The target was a carrier domain-containing protein from Nocardia, possibly a single domain of it. The site was mostly helical, with a short stretch of loop, and mixed hydrophobic side chains with polar and charged ones.

Target sequence: MNRAEVVAEIFALIKRFLPEYEGGNDESISFTAAGVDSLTTVDLIVASESKFGVEIPDTELPKLTTVSDLADYVMQHESDESGAA

Starting antibody Fv: VH: EVQLVQSGAEVKKPGESLRISCKGSGYTFSRYFIEWVRQMPGKGLEWMGDIQPRFSIINYSPSFQGHVTISADKSISTAYLQWSSLKASDTAMYYCARNLTAGRGPFGYWGQGTLVTVSS VL: DIVMTQTPLSLPVTPGEPASISCKSSQSLFYDLFDKDLLTWYLQKPGQSPQLLIYWASNRASGVPDRFSGSGSGTDFTLKISRVEAEDVGVYYCQNGLRNPYTFGQGTKLEIK

This is the structural model for those sequences.
């Protein structure tokens, strides 16, 4: 998957359960500012781990505050998980 | 093996404080919700609330909001349920459970329960 | 709050016969993010903690015998046991997994008659 596809998939997840999402396609906005509450953020992270075949350790979570941060993490680590599939 | 081990039975008087514990082992404690469930004598199951230690998220059932405090200590893989002032109606079995999945999910693993008796 | 209504509340069964338990929710349990109905079934055997049987309406948990099956969607769900065994005695609970409060049904007590 290229980065643009990863970003599109993350926004598809956000828009699926936040149909009134107002952040458009701005990947730099924080999840909090986009209106994604803390429980939904947990679900999103877990769904992203499954969808992209990555594992996000606790030490990385504070760094993943935007769609851009999550996409960058996925791009850097997808070979670790996709190689297992 | 995933295990949840709860603190022992308690006998208390109304107005006393209490904190019971649930220690997780066999998995990365911080990654999963810990759920608290009450079962009054001869009654069904009632969801009380939960905590996700990784995200520091705590949720309460409206029925228990303000009546109990849920917390966790990640350094010792332990979740807590606490009352500042017990009532006789708090007499019940209290279970902790871990979600099967890291996010919202079914309660896949259950502790053995902690019996709390509050004699009026 | 999502109200979970189980029927029957008491279910005497002859060993070897099928059993069926209905659970109805006051609101749909469908979760768009997972594309699943977040309906869970538990069994509490006498003197034991509850144990997970079925999640997402129809998924059997690890180690659950295939005589247990779950079905339904939206607001109407069913747990079936194709042939009841003595070890199946206990109280069965359905649960809303969609939103706070994550309410349980009243329970269905299954007994051997």

All structures and binding effects here came from computation, not measurement. HC and LC mark the antibody's heavy and light chains, each numbered sequentially, and unmarked residues belong to the target. Each round was built on, and compared with, the incumbent, the best design so far.

## Round 1: HC S30K, HC R31K, HC F55W

With HC S30K and HC R31K in CDR-H1 and HC F55W in CDR-H2, predicted binding got worse. The swaps added positive charge and a larger aromatic ring, but neither this variant nor the starting design could be placed reliably on the target, so no contacts explained the drop. The start remained the incumbent.

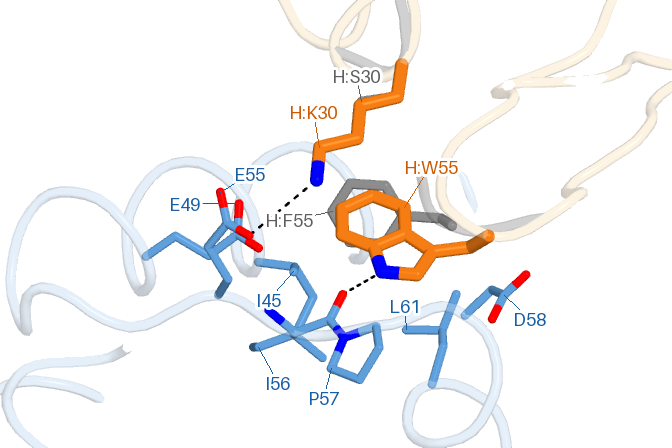
HC F55W and HC S30K near target I45, E49, D58 and L61, with the old binder laid onto the new pose (old side chains gray, new ones orange, target residues blue). Dashes in these pictures mark polar contacts in a single prediction; a bond that most other predictions lack is treated as absent in the text.

## Round 2: HC I57L, HC P106A, LC D32G

According to the prediction, HC I57L, HC P106A and LC D32G made the binder better at holding the target, and all were kept. A defined pose emerged: HC L57 rested against S38, LC G32 in CDR-L1 grazed R16, and HC A106 in CDR-H3 made no lasting contact. Removing a carboxylate may have suited this acidic target, but no swap could be credited separately.

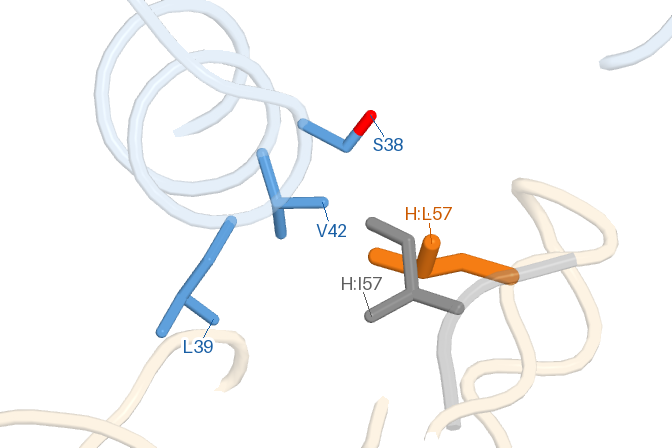
HC I57L beside target S38, L39 and V42.

## Round 3: HC F55M

The computed verdict on HC F55M was much weaker binding, and the incumbent stayed. The phenylalanine had lain against V42, I45 and L61, whereas methionine left the pose uncertain. Both are hydrophobic, so this patch probably favored the broad, rigid ring over a thin, flexible chain.

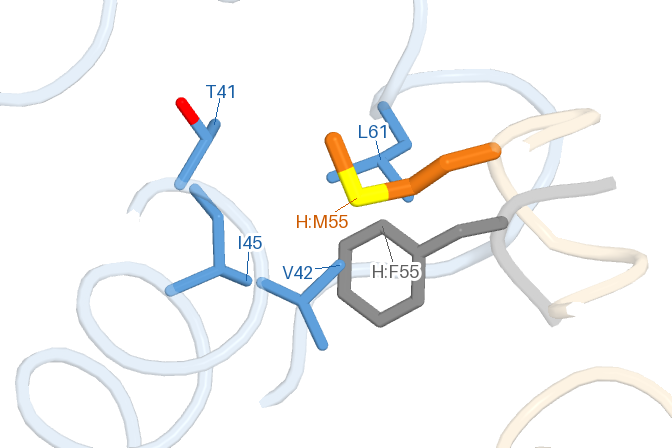
HC F55M among target T41, V42, I45 and L61.

## Round 4: HC R54Y

Predicted affinity after HC R54Y stood far below the incumbent's. This CDR-H2 arginine had formed salt bridges with E49 and D58, hydrogen-bonded to the I56 backbone and leaned on L61. Tyrosine has no positive charge to pair with those carboxylates, which may be why no dependable pose remained. Arginine was retained.

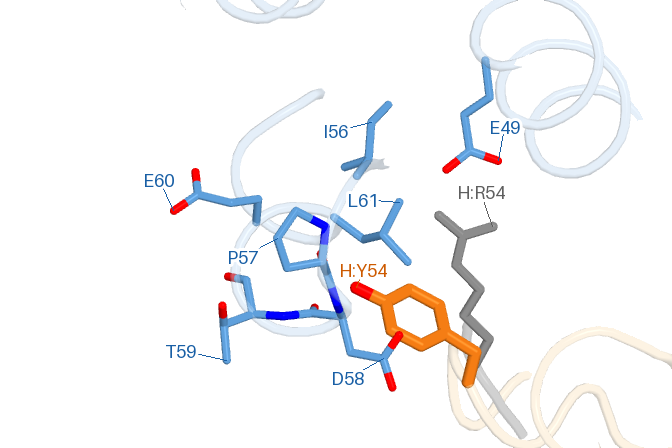
HC R54Y, laid onto the earlier pose, near target E49, I56, D58 and L61.

## Round 5: LC L33G

For LC L33G, the modelled change in binding was a large increase, giving a new incumbent. The leucine had touched L13 and D43 and made a backbone hydrogen bond to R16, while glycine only brushed R16 and F17. Elsewhere, however, LC F34 now met F17 and HC F33 met V42. Removing the side chain plausibly gave CDR-L1 the room or flexibility to let the antibody seat more closely. A residue can make contacts and still be in the way.

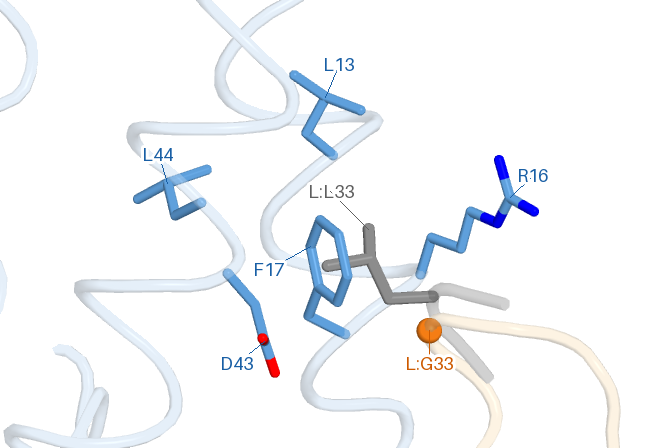
LC L33G with target L13, R16, F17 and D43.

## Round 6: LC Y31P

Computed affinity following LC Y31P turned out far lower, and the swap was dropped. The tyrosine had packed against F17 and D43 and hydrogen-bonded to D43; with proline, the binder had no clear placement. Proline lacks both the aromatic ring and the hydroxyl, and it may also have distorted CDR-L1.

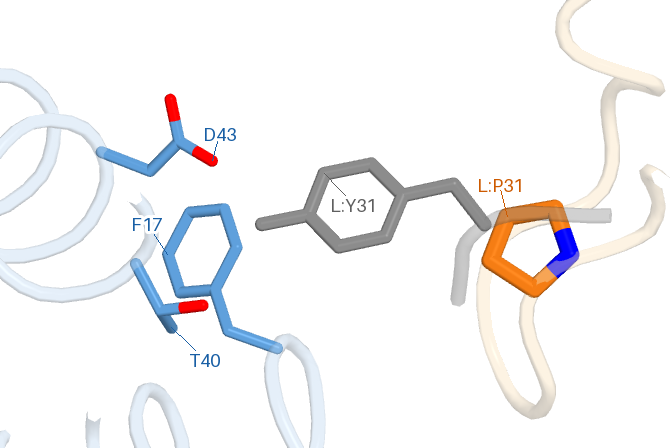
LC Y31P, laid onto the earlier pose, near target F17, T40 and D43.

## Round 7: HC L57I, LC G33F

When it came to HC L57I with LC G33F, predicted binding got much worse, and neither was kept. HC I57 touched S38 just as leucine had. LC F33 made a backbone hydrogen bond to R16 and lay against F17 and A47, but LC F34 lost its own contact with F17. The new ring may have displaced its neighbor, which would fit round 5, although the heavy-chain swap could also have contributed.

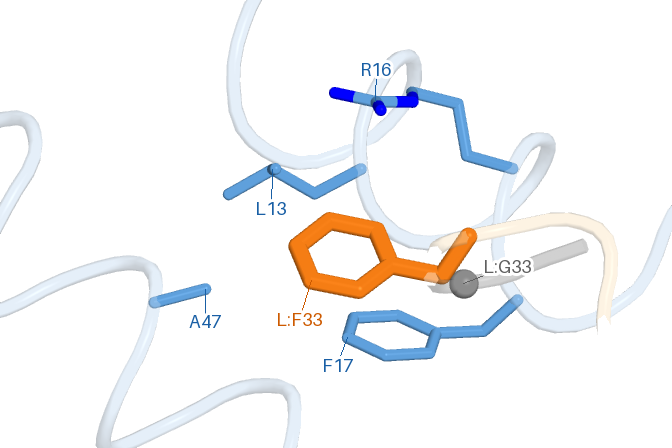
LC G33F with target L13, R16, F17 and A47.

## Round 8: HC R104Y

HC R104Y was predicted to make the binder far worse at holding the target. From CDR-H3, the arginine had made a salt bridge and a backbone hydrogen bond with D43, hydrogen-bonded to T40 and lain along L39. The tyrosine variant gave no trustworthy pose, suggesting that a neutral ring could not replace a long chain with a charged tip. The incumbent stood.

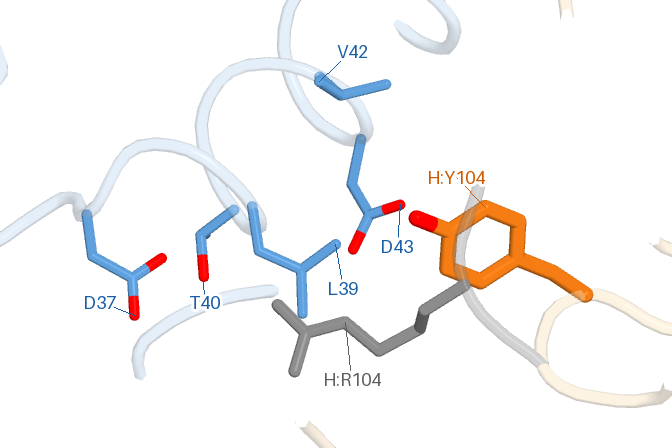
HC R104Y, laid onto the earlier pose, near target L39, T40 and D43.

## Round 9: HC R31K, LC Y102E

The verdict on HC R31K with LC Y102E was improved predicted binding, and both were carried forward. HC R31 had formed salt bridges with E49 and E55, and lysine kept only the latter. In CDR-L3, LC Y102 had skimmed L39, and glutamate made no consistent contact. LC F34 gained packing against D43, but these mixed changes did not clearly explain the improvement.

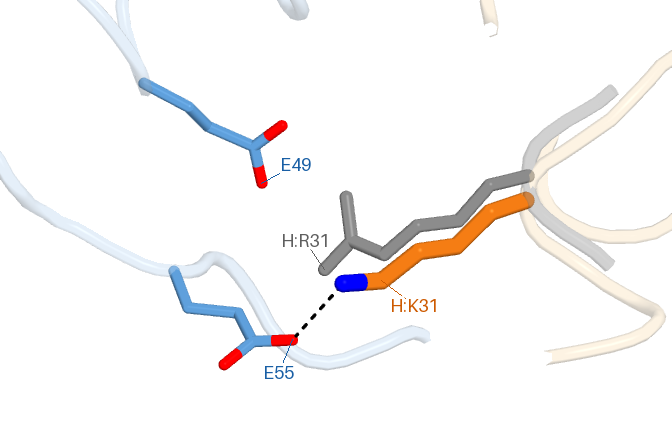
HC R31K beside target E49 and E55.

## Round 10: HC R54K, HC G103R, LC F34I

Modelled affinity after HC R54K, HC G103R and LC F34I stood far below that of the incumbent, which stayed. With the pose unresolved, several causes were possible. Lysine kept the charge of HC R54 but lacked the reach and forked tip that may have served E49, I56 and D58. HC R103 added bulk where glycine had grazed D43, and LC I34 lacked the ring that had met F17 and D43.

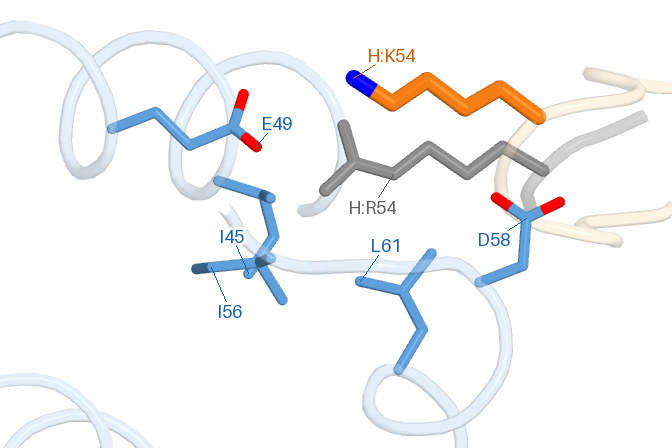
HC R54K near target E49, I56, D58 and L61.

## Round 11: HC K31R, HC G103A, HC A106P

For HC K31R, HC G103A and HC A106P, the predicted change in binding was an increase, and the variant became the incumbent. HC A103 packed against D43 and V46, its methyl group apparently filling space that glycine had left. The restored HC R31 paired with E49 and rested on E55, while the restored HC P106, like alanine, made no lasting contact. HC S30 gained a hydrogen bond to D58, and HC R54 now packed against D58 instead of forming a salt bridge with it. The credit belonged to the combination.

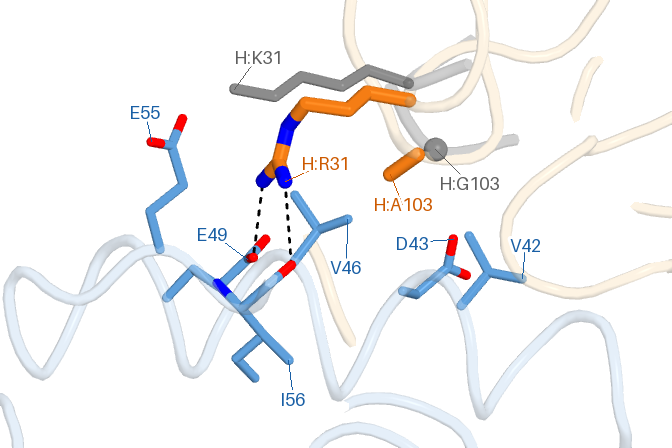
HC K31R and HC G103A with target D43, V46, E49 and E55.

## Round 12: HC Q52A, HC R54Q, LC G33T

Expected affinity following HC Q52A, HC R54Q and LC G33T turned out far lower, and the set was discarded. No reliable pose remained. HC Q52 had only brushed V42, so the likelier causes were losing the charge that paired HC R54 with E49 and adding a branched side chain at LC G33, whose backbone had hydrogen-bonded to R16. Neither swap was tested alone.

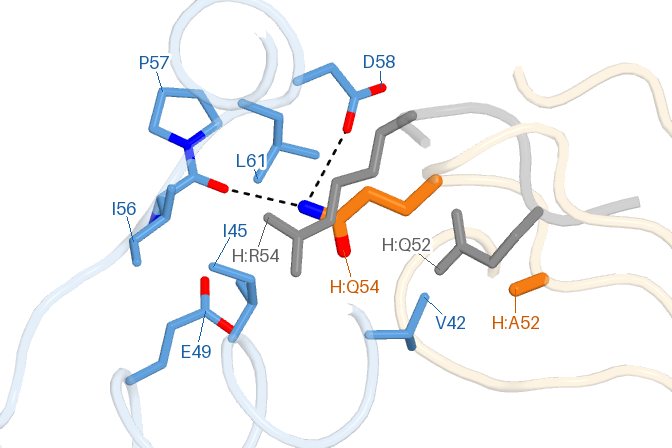
HC R54Q and HC Q52A near target V42, E49, I56 and D58.

## Round 13: HC R31K, HC A103Y, LC F34W

With HC R31K, HC A103Y and LC F34W, computed binding got much worse, leaving the incumbent in place. HC Y103 reached A47 as well as D43 and V46, but HC K31 only grazed E55, and LC W34 left F17 to skim R16 and D43. HC R104 and LC Y31 lost their packing against D43, and HC S30 its bond to D58, although HC R54 regained a salt bridge there. The larger rings may have crowded the residues around D43.

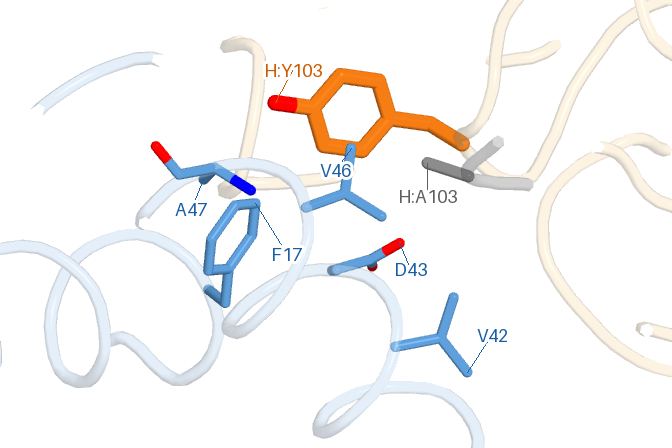
HC A103Y among target F17, D43, V46 and A47.

## Round 14: HC R31P, HC L57Y, LC Y31H

According to the prediction, HC R31P, HC L57Y and LC Y31H left the binder far worse at holding the target, and none was kept. HC Y57 extended beyond S38 to T41 and V42, and HC R54 traded packing on D58 for a salt bridge. However, HC P31 gave up E49 and E55, and LC H31 lost D43, engaging only F17 through packing and a hydrogen bond to its backbone. HC A102 also came off V46, and HC A103 off D43. These losses presumably outweighed the gains.

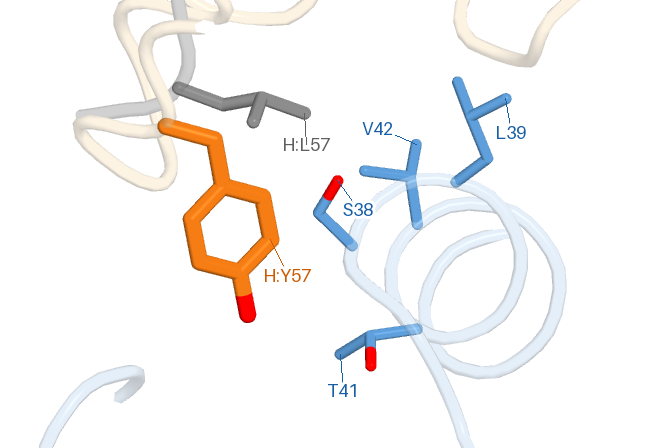
HC L57Y beside target S38, L39, T41 and V42.

## Round 15: HC F55G, HC L57A

The modelled verdict on HC F55G with HC L57A was greatly weakened binding, and the incumbent held. HC F55 had covered T41, V42, I45 and L61, and HC L57 had touched S38; neither replacement kept steady contact. HC Q52 settled against V42, apparently too little to compensate for uncovering the hydrophobic patch.

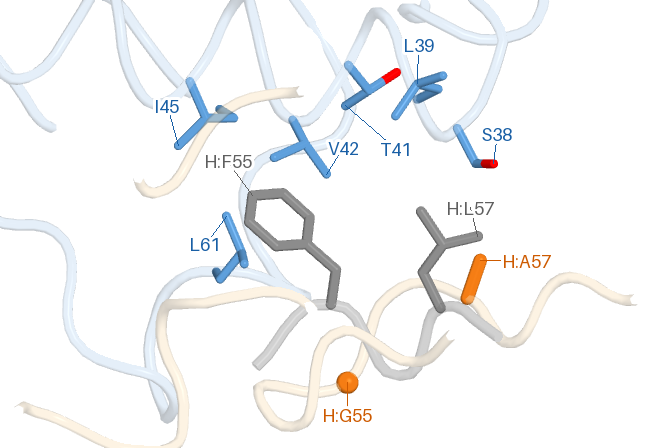
HC F55G and HC L57A with target S38, V42, I45 and L61.

## What the predictions favored

The best design came from round 11 and was predicted to bind far better than the start, with a confidently modelled interface. It carried HC I57L, HC G103A, LC D32G, LC L33G and LC Y102E.

Final sequence: VH: EVQLVQSGAEVKKPGESLRISCKGSGYTFSRYFIEWVRQMPGKGLEWMGDIQPRFSLINYSPSFQGHVTISADKSISTAYLQWSSLKASDTAMYYCARNLTAARGPFGYWGQGTLVTVSS VL: DIVMTQTPLSLPVTPGEPASISCKSSQSLFYGGFDKDLLTWYLQKPGQSPQLLIYWASNRASGVPDRFSGSGSGTDFTLKISRVEAEDVGVYYCQNGLRNPETFGQGTKLEIK

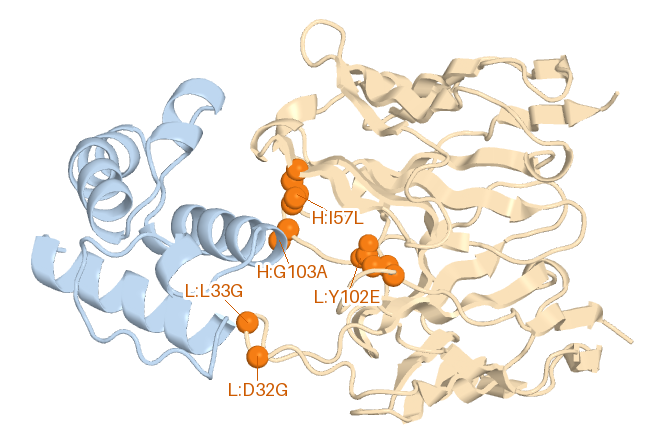
The final complex, with the target pale blue, the binder pale orange and side chains that differ from the start as orange spheres.

The predictions favored arginines facing the target's acids, with HC R54 at E49 and the I56 backbone and HC R104 at D43. They also favored aromatic rings, with HC F55 on the V42, I45 and L61 patch and LC Y31 at F17 and D43. A single swap at each of these positions sharply lowered predicted binding. Evidence for LC F34 at F17, HC R31 at E49 and HC L57 at S38 came only from combined swaps, and lysine at HC 31 appeared in both better and worse designs. HC S30 and framework HC K74 added polar contacts with D58, while HC F33 covered L39 and V42.

Small residues were preferred beside these anchors: glycine at LC 33 and, less certainly, alanine at HC 103. The changes to avoid were neutralizing the anchoring arginines, removing the rings, and adding bulk at those small positions, where a side chain's new contacts could come at its neighbors' expense.